Nanobody design against an IS150 InsJ-like helix-turn-helix protein

The target, a bacterial insertion element IS150 protein with an InsJ-like helix-turn-helix domain: MQVVISDEQKLAAVLAYFEEKESTYQIANRLQRDRQYIRLWIELYRYHGIEGIIRPQGFTNYEDSFKIKVIQHLIETGDSLLQTAAKFNIPSRETIRRWKKQWMSTAGEVLYQVEKERQSMPKKQPPSSDLNGKTTDELKAEIEYLRMENAYLKKLKALVQEKDAFKSKKK

The starting nanobody: QVQLQESGGGLVQAGGSLRLSCVASGRISSNSLLVWFRQAPGKERKFVAAIQLGATLYAESVKGRFTISRDNAKNTVHLQMNSLKPEDTAVYYCHSFNVRTLDHYWGKGTQVTVSS

Co-folded model of the target and the binder:
């Protein structure tokens, strides 16, 4: 059974750290929490002040668009889970780890394969709106390009629909 | 260098009200944390209330009775204390902390005495 840490206790811990009265190790031992939890409170406070450590009552759900944005940030910047959680005002690294795992095993694998296929495609000119005067070979190349783009867009659309269905089950 | 000066303390009967003020002599960043603490004789200093960027936090013992507010233009933080009880008797201290500069400032305190 885990003892609930009040917002007052979180603020006191963060202040004790910044006043150099306690290390994160000492705070973690005193509060019986993982030291990484204490480190996250400190970084949440750096980014958001006391609003980052005050817990809103009665709601917890994140939109899929927000989850994707967080995962994109994690991948693009190379930030740690702790830094990413702090920047996005998320009070748990495990939440982001869970989103990353889910993304990689389902939606992320689809996006990764689509991107690999796009990068390995033969490079061709984008289609023009003027079809008159093109040779048969030019028209075939244009059709192939449009078919590849359509397949890419279909895979992306399926990923979005899968995410929406998954979101409905998680609610 | 910033100096904090508390005022508004005094003697009041139980059930009464007082308004404490804390004025800073220098610039305090708008994103600084401002805190009221109190210390009764022979006891540890205890958290009362904090404000930062409009967000507030109160000790459970004062929720509903005390209100912290800040006037950035006047470099002032206030503590409105209503429904005062004898156990609220203490020296009240104003504290400022800025996470960017790591500066900490303390006031000298103001005495609040609540008689029964």
């Amino acid at each position: 059974m885990q003892v609930v840490i009040s917002d007052e206790q979180k603020l006191a811990a963060v202040l004790a750290y910044f006043e150099e009265k306690e290390s994160t190790y000492q705070i973690a031992n005193r509060l019986q929490r993982d030291r990484q939890y204490i480190r996250l409170w400190i970084e949440l406070y750096r980014y958001h002040g006391i609003e980052g450590i005050i817990r809103p009552q009665g709601f917890t759900n994140y939109e899929d668009s927000f989850k994707i944005k967080v995962i994109q940030h994690l991948i693009e910047t190379g930030d740690s889970l702790l830094q990413t959680a702090a920047k996005f005002n998320i009070p748990s690294r495990e939440t982001i780890r869970r989103w990353k795992k889910q993304w990689m095993s389902t939606a992320g694998e689809v996006l990764y394969q689509v991107e690999k296929e796009r990068q390995s495609m033969p490079k061709k000119q984008p289609p023009s709106s003027d079809l008159n005067g093109k040779t048969t070979d030019e028209l075939k190349a244009e059709i192939e390009y449009l078919r590849m783009e359509n397949a890419y867009l279909k895979k992306l659309k399926a990923l979005v629909q899968e995410k929406d269905a998954f979101k409905s089950k998680k609610k | 260098q910033v100096q904090l000066q508390e005022s508004g303390g005094g003697l009041v009967q139980a059930g009464g009200s007082l308004r404490l003020s804390c004025v800073a002599s220098g610039r305090i960043s708008s994103n600084s944390l401002l805190v009221w603490f109190r210390q009764a004789p022979g006891k540890e200093r205890k958290f009362v209330a904090a404000i930062q960027l409009g967000a507030t936090l109160y000790a459970e013992s004062v929720k509903g009775r005390f209100t912290i507010s800040r006037d950035n233009a006047k470099n002032t933080v206030h503590l409105q204390m209503n429904s005062l009880k004898p156990e609220d008797t203490a020296v009240y201290y104003c504290h400022s902390f800025n996470v960017r500069t790591l500066d900490h400032y303390w006031g000298k305190g103001t005495q609040v005495t609540v008689s029964s």

The target site is largely helical, with hydrophobic L11, L15, F18, Y45 and I50 alongside charged D7, E8, E19, R46 and E51. Numbering runs sequentially along each chain, without an antibody scheme. All structures and binding outcomes here are computed, and none has been measured. Each candidate is built on the incumbent, the best design so far, and compared with it. Replacements are always in the binder.

The first candidate combines L33F in CDR1 with F97N and V99G in CDR3. Binder L33 rests on target L15, F97 on target L15, F18 and Y45, and V99 on target F18 and Y45. I'd call this a heavy loss for predicted binding. No reliable pose emerges. Stripping hydrophobic cover from target F18 and Y45 is a plausible cause, though crowding at position 33 could contribute.

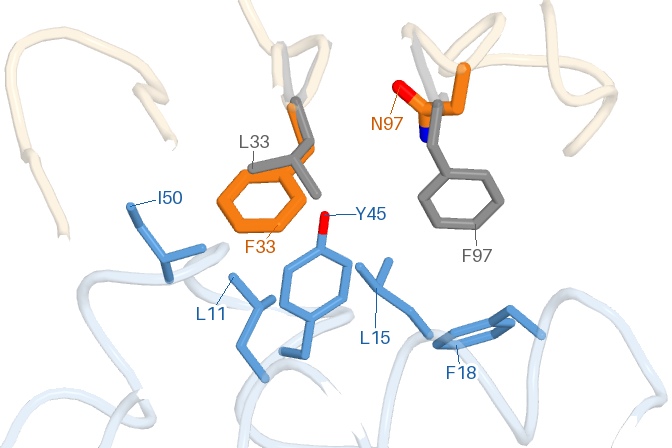
L33F and F97N overlaid on the earlier pose near target L15, F18 and Y45, with old side chains gray, new ones orange and target residues blue. Each close-up shows one of several predicted models, with close polar atoms joined by dashes; the text follows the consensus of the predictions, so the two can differ.

The next candidate carries I51S, T56I and L57V, all in CDR2. Binder L57 lies against target D7 and L11, while I51 grazes target I50 and T56 grazes target I50 and I54. Following these replacements, the complex shows greatly impaired predicted binding. Its arrangement becomes uncertain. Valine may reach the target less well, or serine may undermine the loop, but the effects cannot be separated.

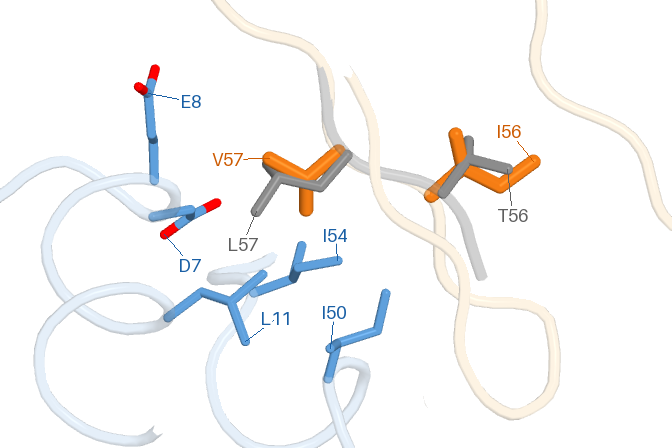
L57V and T56I overlaid on the earlier pose near target D7, L11, I50 and I54.

N31S changes a CDR1 residue with no consistent target contact. The predicted change in binding is an increase, and this becomes the incumbent. Serine makes no consistent contact either, so the contacts do not explain the gain.

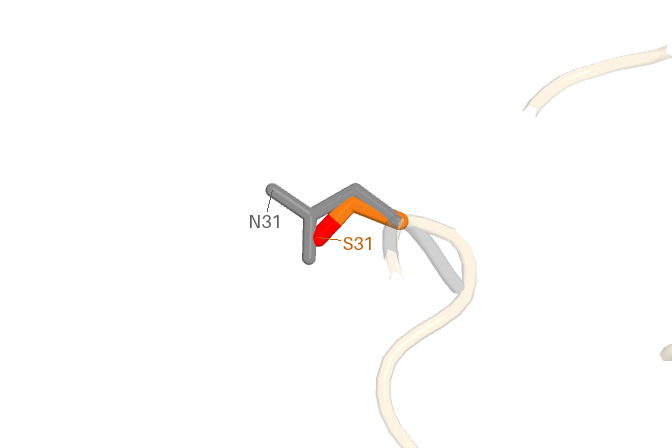
N31S, with no target residue close enough to draw.

L102W enlarges a CDR3 residue that only brushes target F18. It leaves the modelled hold on the target far looser. No dependable pose is found, perhaps because the bulky indole does not fit at this edge of the site.

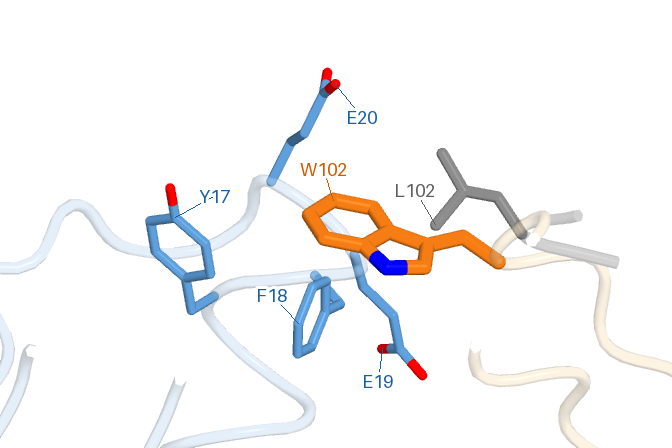
L102W overlaid on the earlier pose near target Y17, F18 and E19.

L57Q puts a polar amide in place of the leucine lying on target D7 and L11. I'd call it a major setback for predicted binding. The model cannot place the binder with confidence, which suggests that target L11 needs a nonpolar partner.

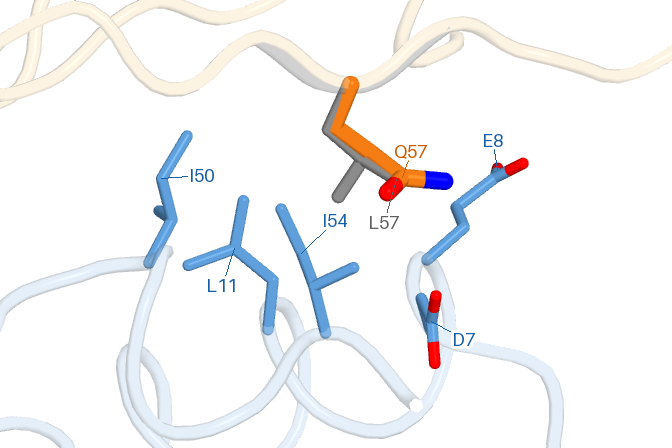
L57Q overlaid on the earlier pose near target D7, L11 and I50.

V99L, L102Q and H104Y arrive together in CDR3. In the incumbent, binder V99 sits on target F18 and Y45, L102 skims target F18, and H104 has no consistent contact. With these replacements the complex shows improved predicted binding, and all are carried forward. Binder L99 keeps valine's partners and also reaches target R46, Y104 lies against target E19, and Q102 still just skims target F18. Elsewhere, binder L33 gains target L11 and I50 and binder L57 gains target I50, while binder Q52 and A55 give up some packing. Longer side chains at 99 and 104 may cover the site better, but no single replacement can be credited.

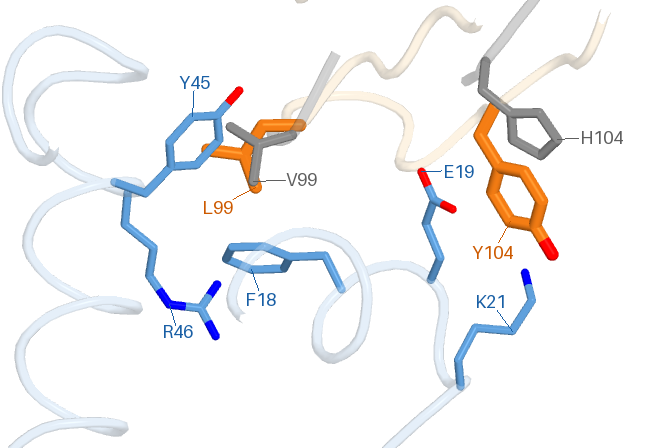
V99L and H104Y near target F18, E19, Y45 and R46.

The next candidate makes S31N, L99I and Y104H. Binder S31 has no regular partner, L99 covers target F18, Y45 and R46, and Y104 meets target E19. Computed binding drops sharply. Binder I99 and H104 keep those same partners and N31 has none, but the recently gained contacts of binder L33 and L57 disappear. The binder may sit differently, and undoing the favorable N31S may account for part of the loss.

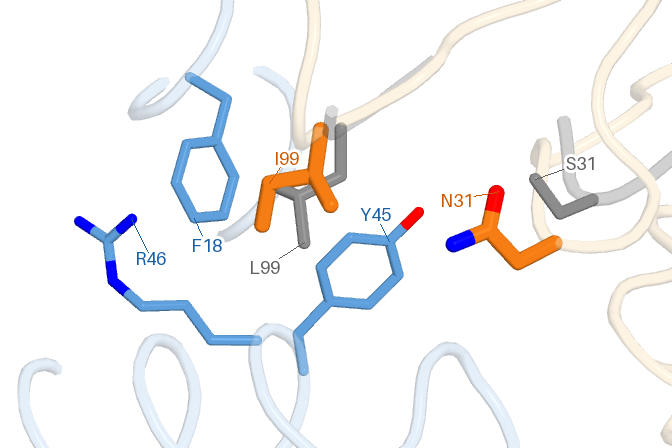
L99I and S31N, with target F18, Y45 and R46 drawn.

F97R replaces the CDR3 ring that now spans target L15, F18, E19 and Y45. It leaves the predicted grip about as it was, and the incumbent stays. Arginine still lies on target L15 and E19 and forms a salt bridge with the latter, but loses target F18 and Y45. The charge pair probably offsets the lost aromatic packing.

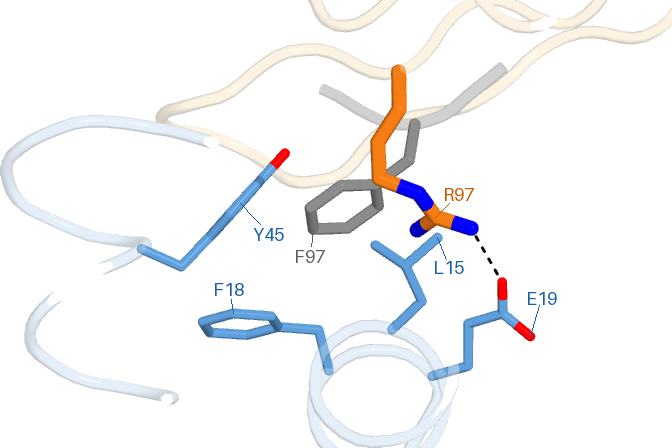
F97R near target L15, F18, E19 and Y45.

L53G removes a CDR2 side chain that has no regular contact with the target. I'd call it a winner for predicted binding, and it joins the incumbent. Glycine makes no regular contact either, and binder L33 loses target I50, so the contacts offer no explanation. Added backbone freedom might help the loop settle.

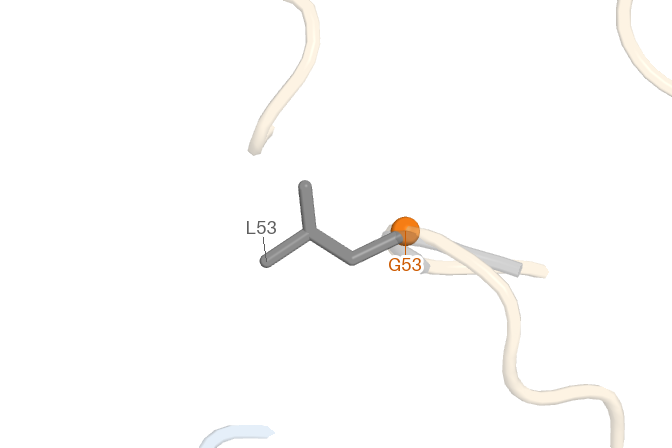
L53G, with no target residue near enough to show.

L57W alters a leucine that now nestles among target D7, E8, L11, I50 and I54. Following this replacement, the complex shows severely impaired predicted binding. No trustworthy pose results, probably because tryptophan is too large for the space.

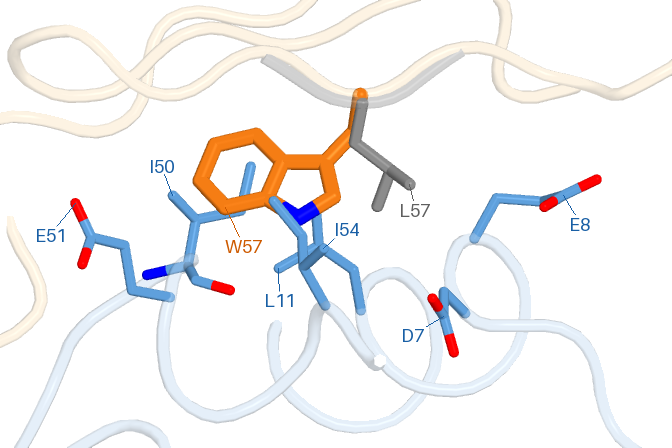
L57W overlaid on the earlier pose near target D7, L11, I50 and I54.

L57Y puts a smaller aromatic in place of that same leucine, amid the same target residues. Predicted binding falls steeply. The pose is again uncertain, suggesting that a rigid, flat ring fits poorly where a branched aliphatic chain sits well.

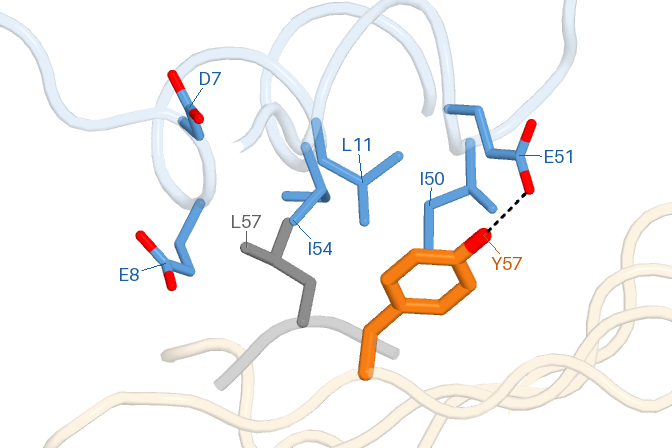
L57Y near target D7, L11, I50 and I54.

T56N, L57V and Q102E follow. Binder T56 grazes target I54, L57 holds its place around target L11, and Q102 brushes target F18. The set leaves the modelled hold looser. Binder V57 retains leucine's partners, N56 lightly touches target I50 and I54, and E102 lightly touches target F18 and R46. Binder F37 gains target L15, while binder A55 loses target E51. Valine is thus compatible with a pose in this setting, though it may fill the space less fully, and the other replacements could share the blame.

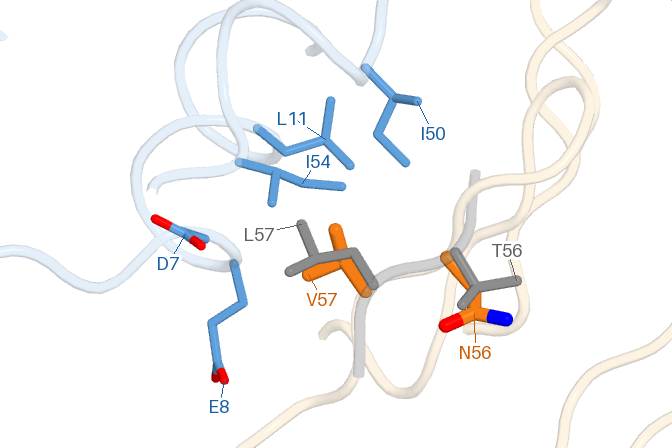
L57V and T56N near target D7, L11, I50 and I54.

Another candidate combines V35I, L57M and Y104E. Binder V35, in CDR1, skims target L15, L57 contacts the patch around target L11 and I50, and Y104 lies on target E19. I'd call the combination a large loss for predicted binding. Binder I35 still only skims target L15, M57 trades target I50 for I53, and E104 brings a negative charge close to target E19. Binder F47 also loses target L11, and binder F97 loses target Y45. Charge repulsion and disturbed packing are both plausible causes.

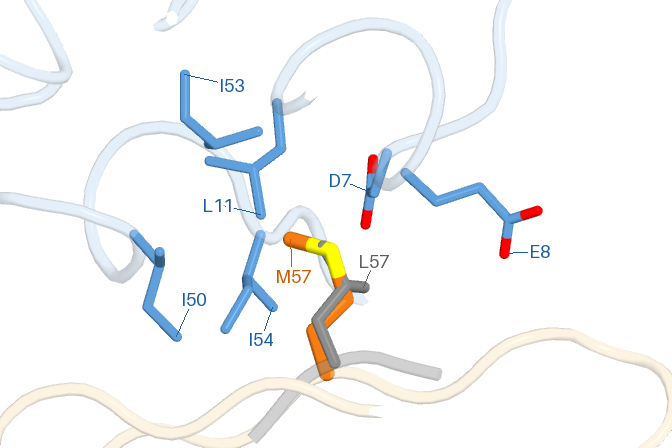
L57M near target D7, L11, I50, I53 and I54.

A50W enlarges a CDR2 alanine in marginal contact with target L11 and I50. Afterwards the complex shows much weaker predicted binding. It has no reliable pose, suggesting that the gap beside alanine is too small for tryptophan.

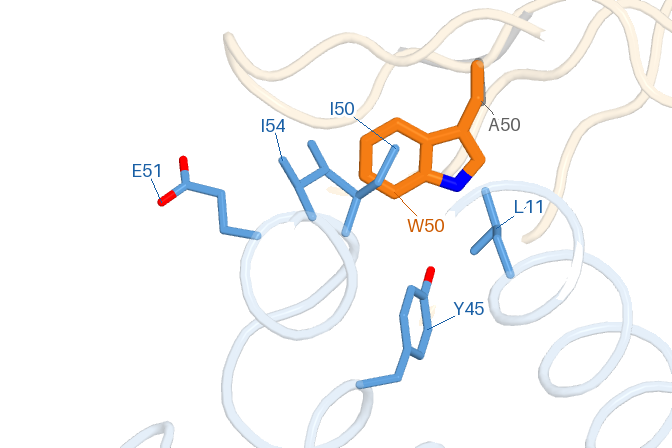
A50W overlaid on the earlier pose near target L11, Y45 and I50.

A55L, L57F and Y58N all fall in CDR2. Binder A55 rests on target E51, L57 sits among target D7, E8, L11, I50 and I54, and Y58 grazes target E8. The computed change in binding is a large decrease. No convincing pose remains. This fits the other aromatics tried at 57, although phenylalanine is not tested alone.

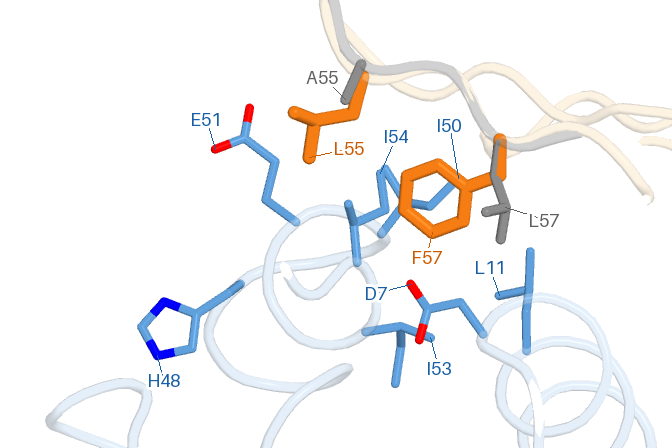
L57F and A55L overlaid on the earlier pose near target L11, I50, E51 and I54.

The best design overall carries N31S, L53G, V99L, L102Q and H104Y: QVQLQESGGGLVQAGGSLRLSCVASGRISSSSLLVWFRQAPGKERKFVAAIQGGATLYAESVKGRFTISRDNAKNTVHLQMNSLKPEDTAVYYCHSFNLRTQDYYWGKGTQVTVSS

Its predicted binding is far better than the starting nanobody's, with moderate confidence in the modelled interface.

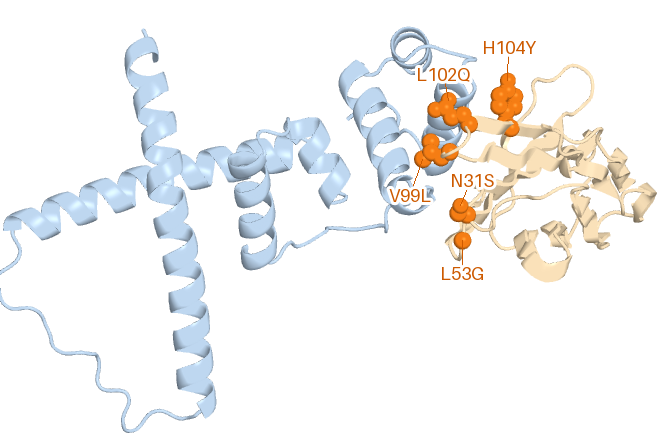
The final complex, with the target pale blue, the binder pale orange and side chains that differ from the start as orange spheres.

Against this target, the predictions favor hydrophobic cover across the site. Binder L57 fits against target L11, I50 and I54, and every candidate that replaces it fares worse. Binder L33 and framework F47 add cover on target L11, with L33 also on target L15. Binder F97 and L99 cover target F18 and Y45, although arginine at 97 does about as well, apparently by pairing with target E19.

Polar contacts complete the modelled interface. Binder Q52 hydrogen-bonds to target Y45 and the backbone of target I50, the backbone of binder E60 to target E8, and binder H95 to target E19, against which binder Y104 also rests. Away from direct contact, the predictions prefer serine at binder position 31 and glycine at 53. They disfavor aromatics or glutamine at 57 and tryptophan at 50 or 102. On evidence from combined replacements only, they also argue against shrinking 97 and 99 together or placing an acid at 104 beside target E19.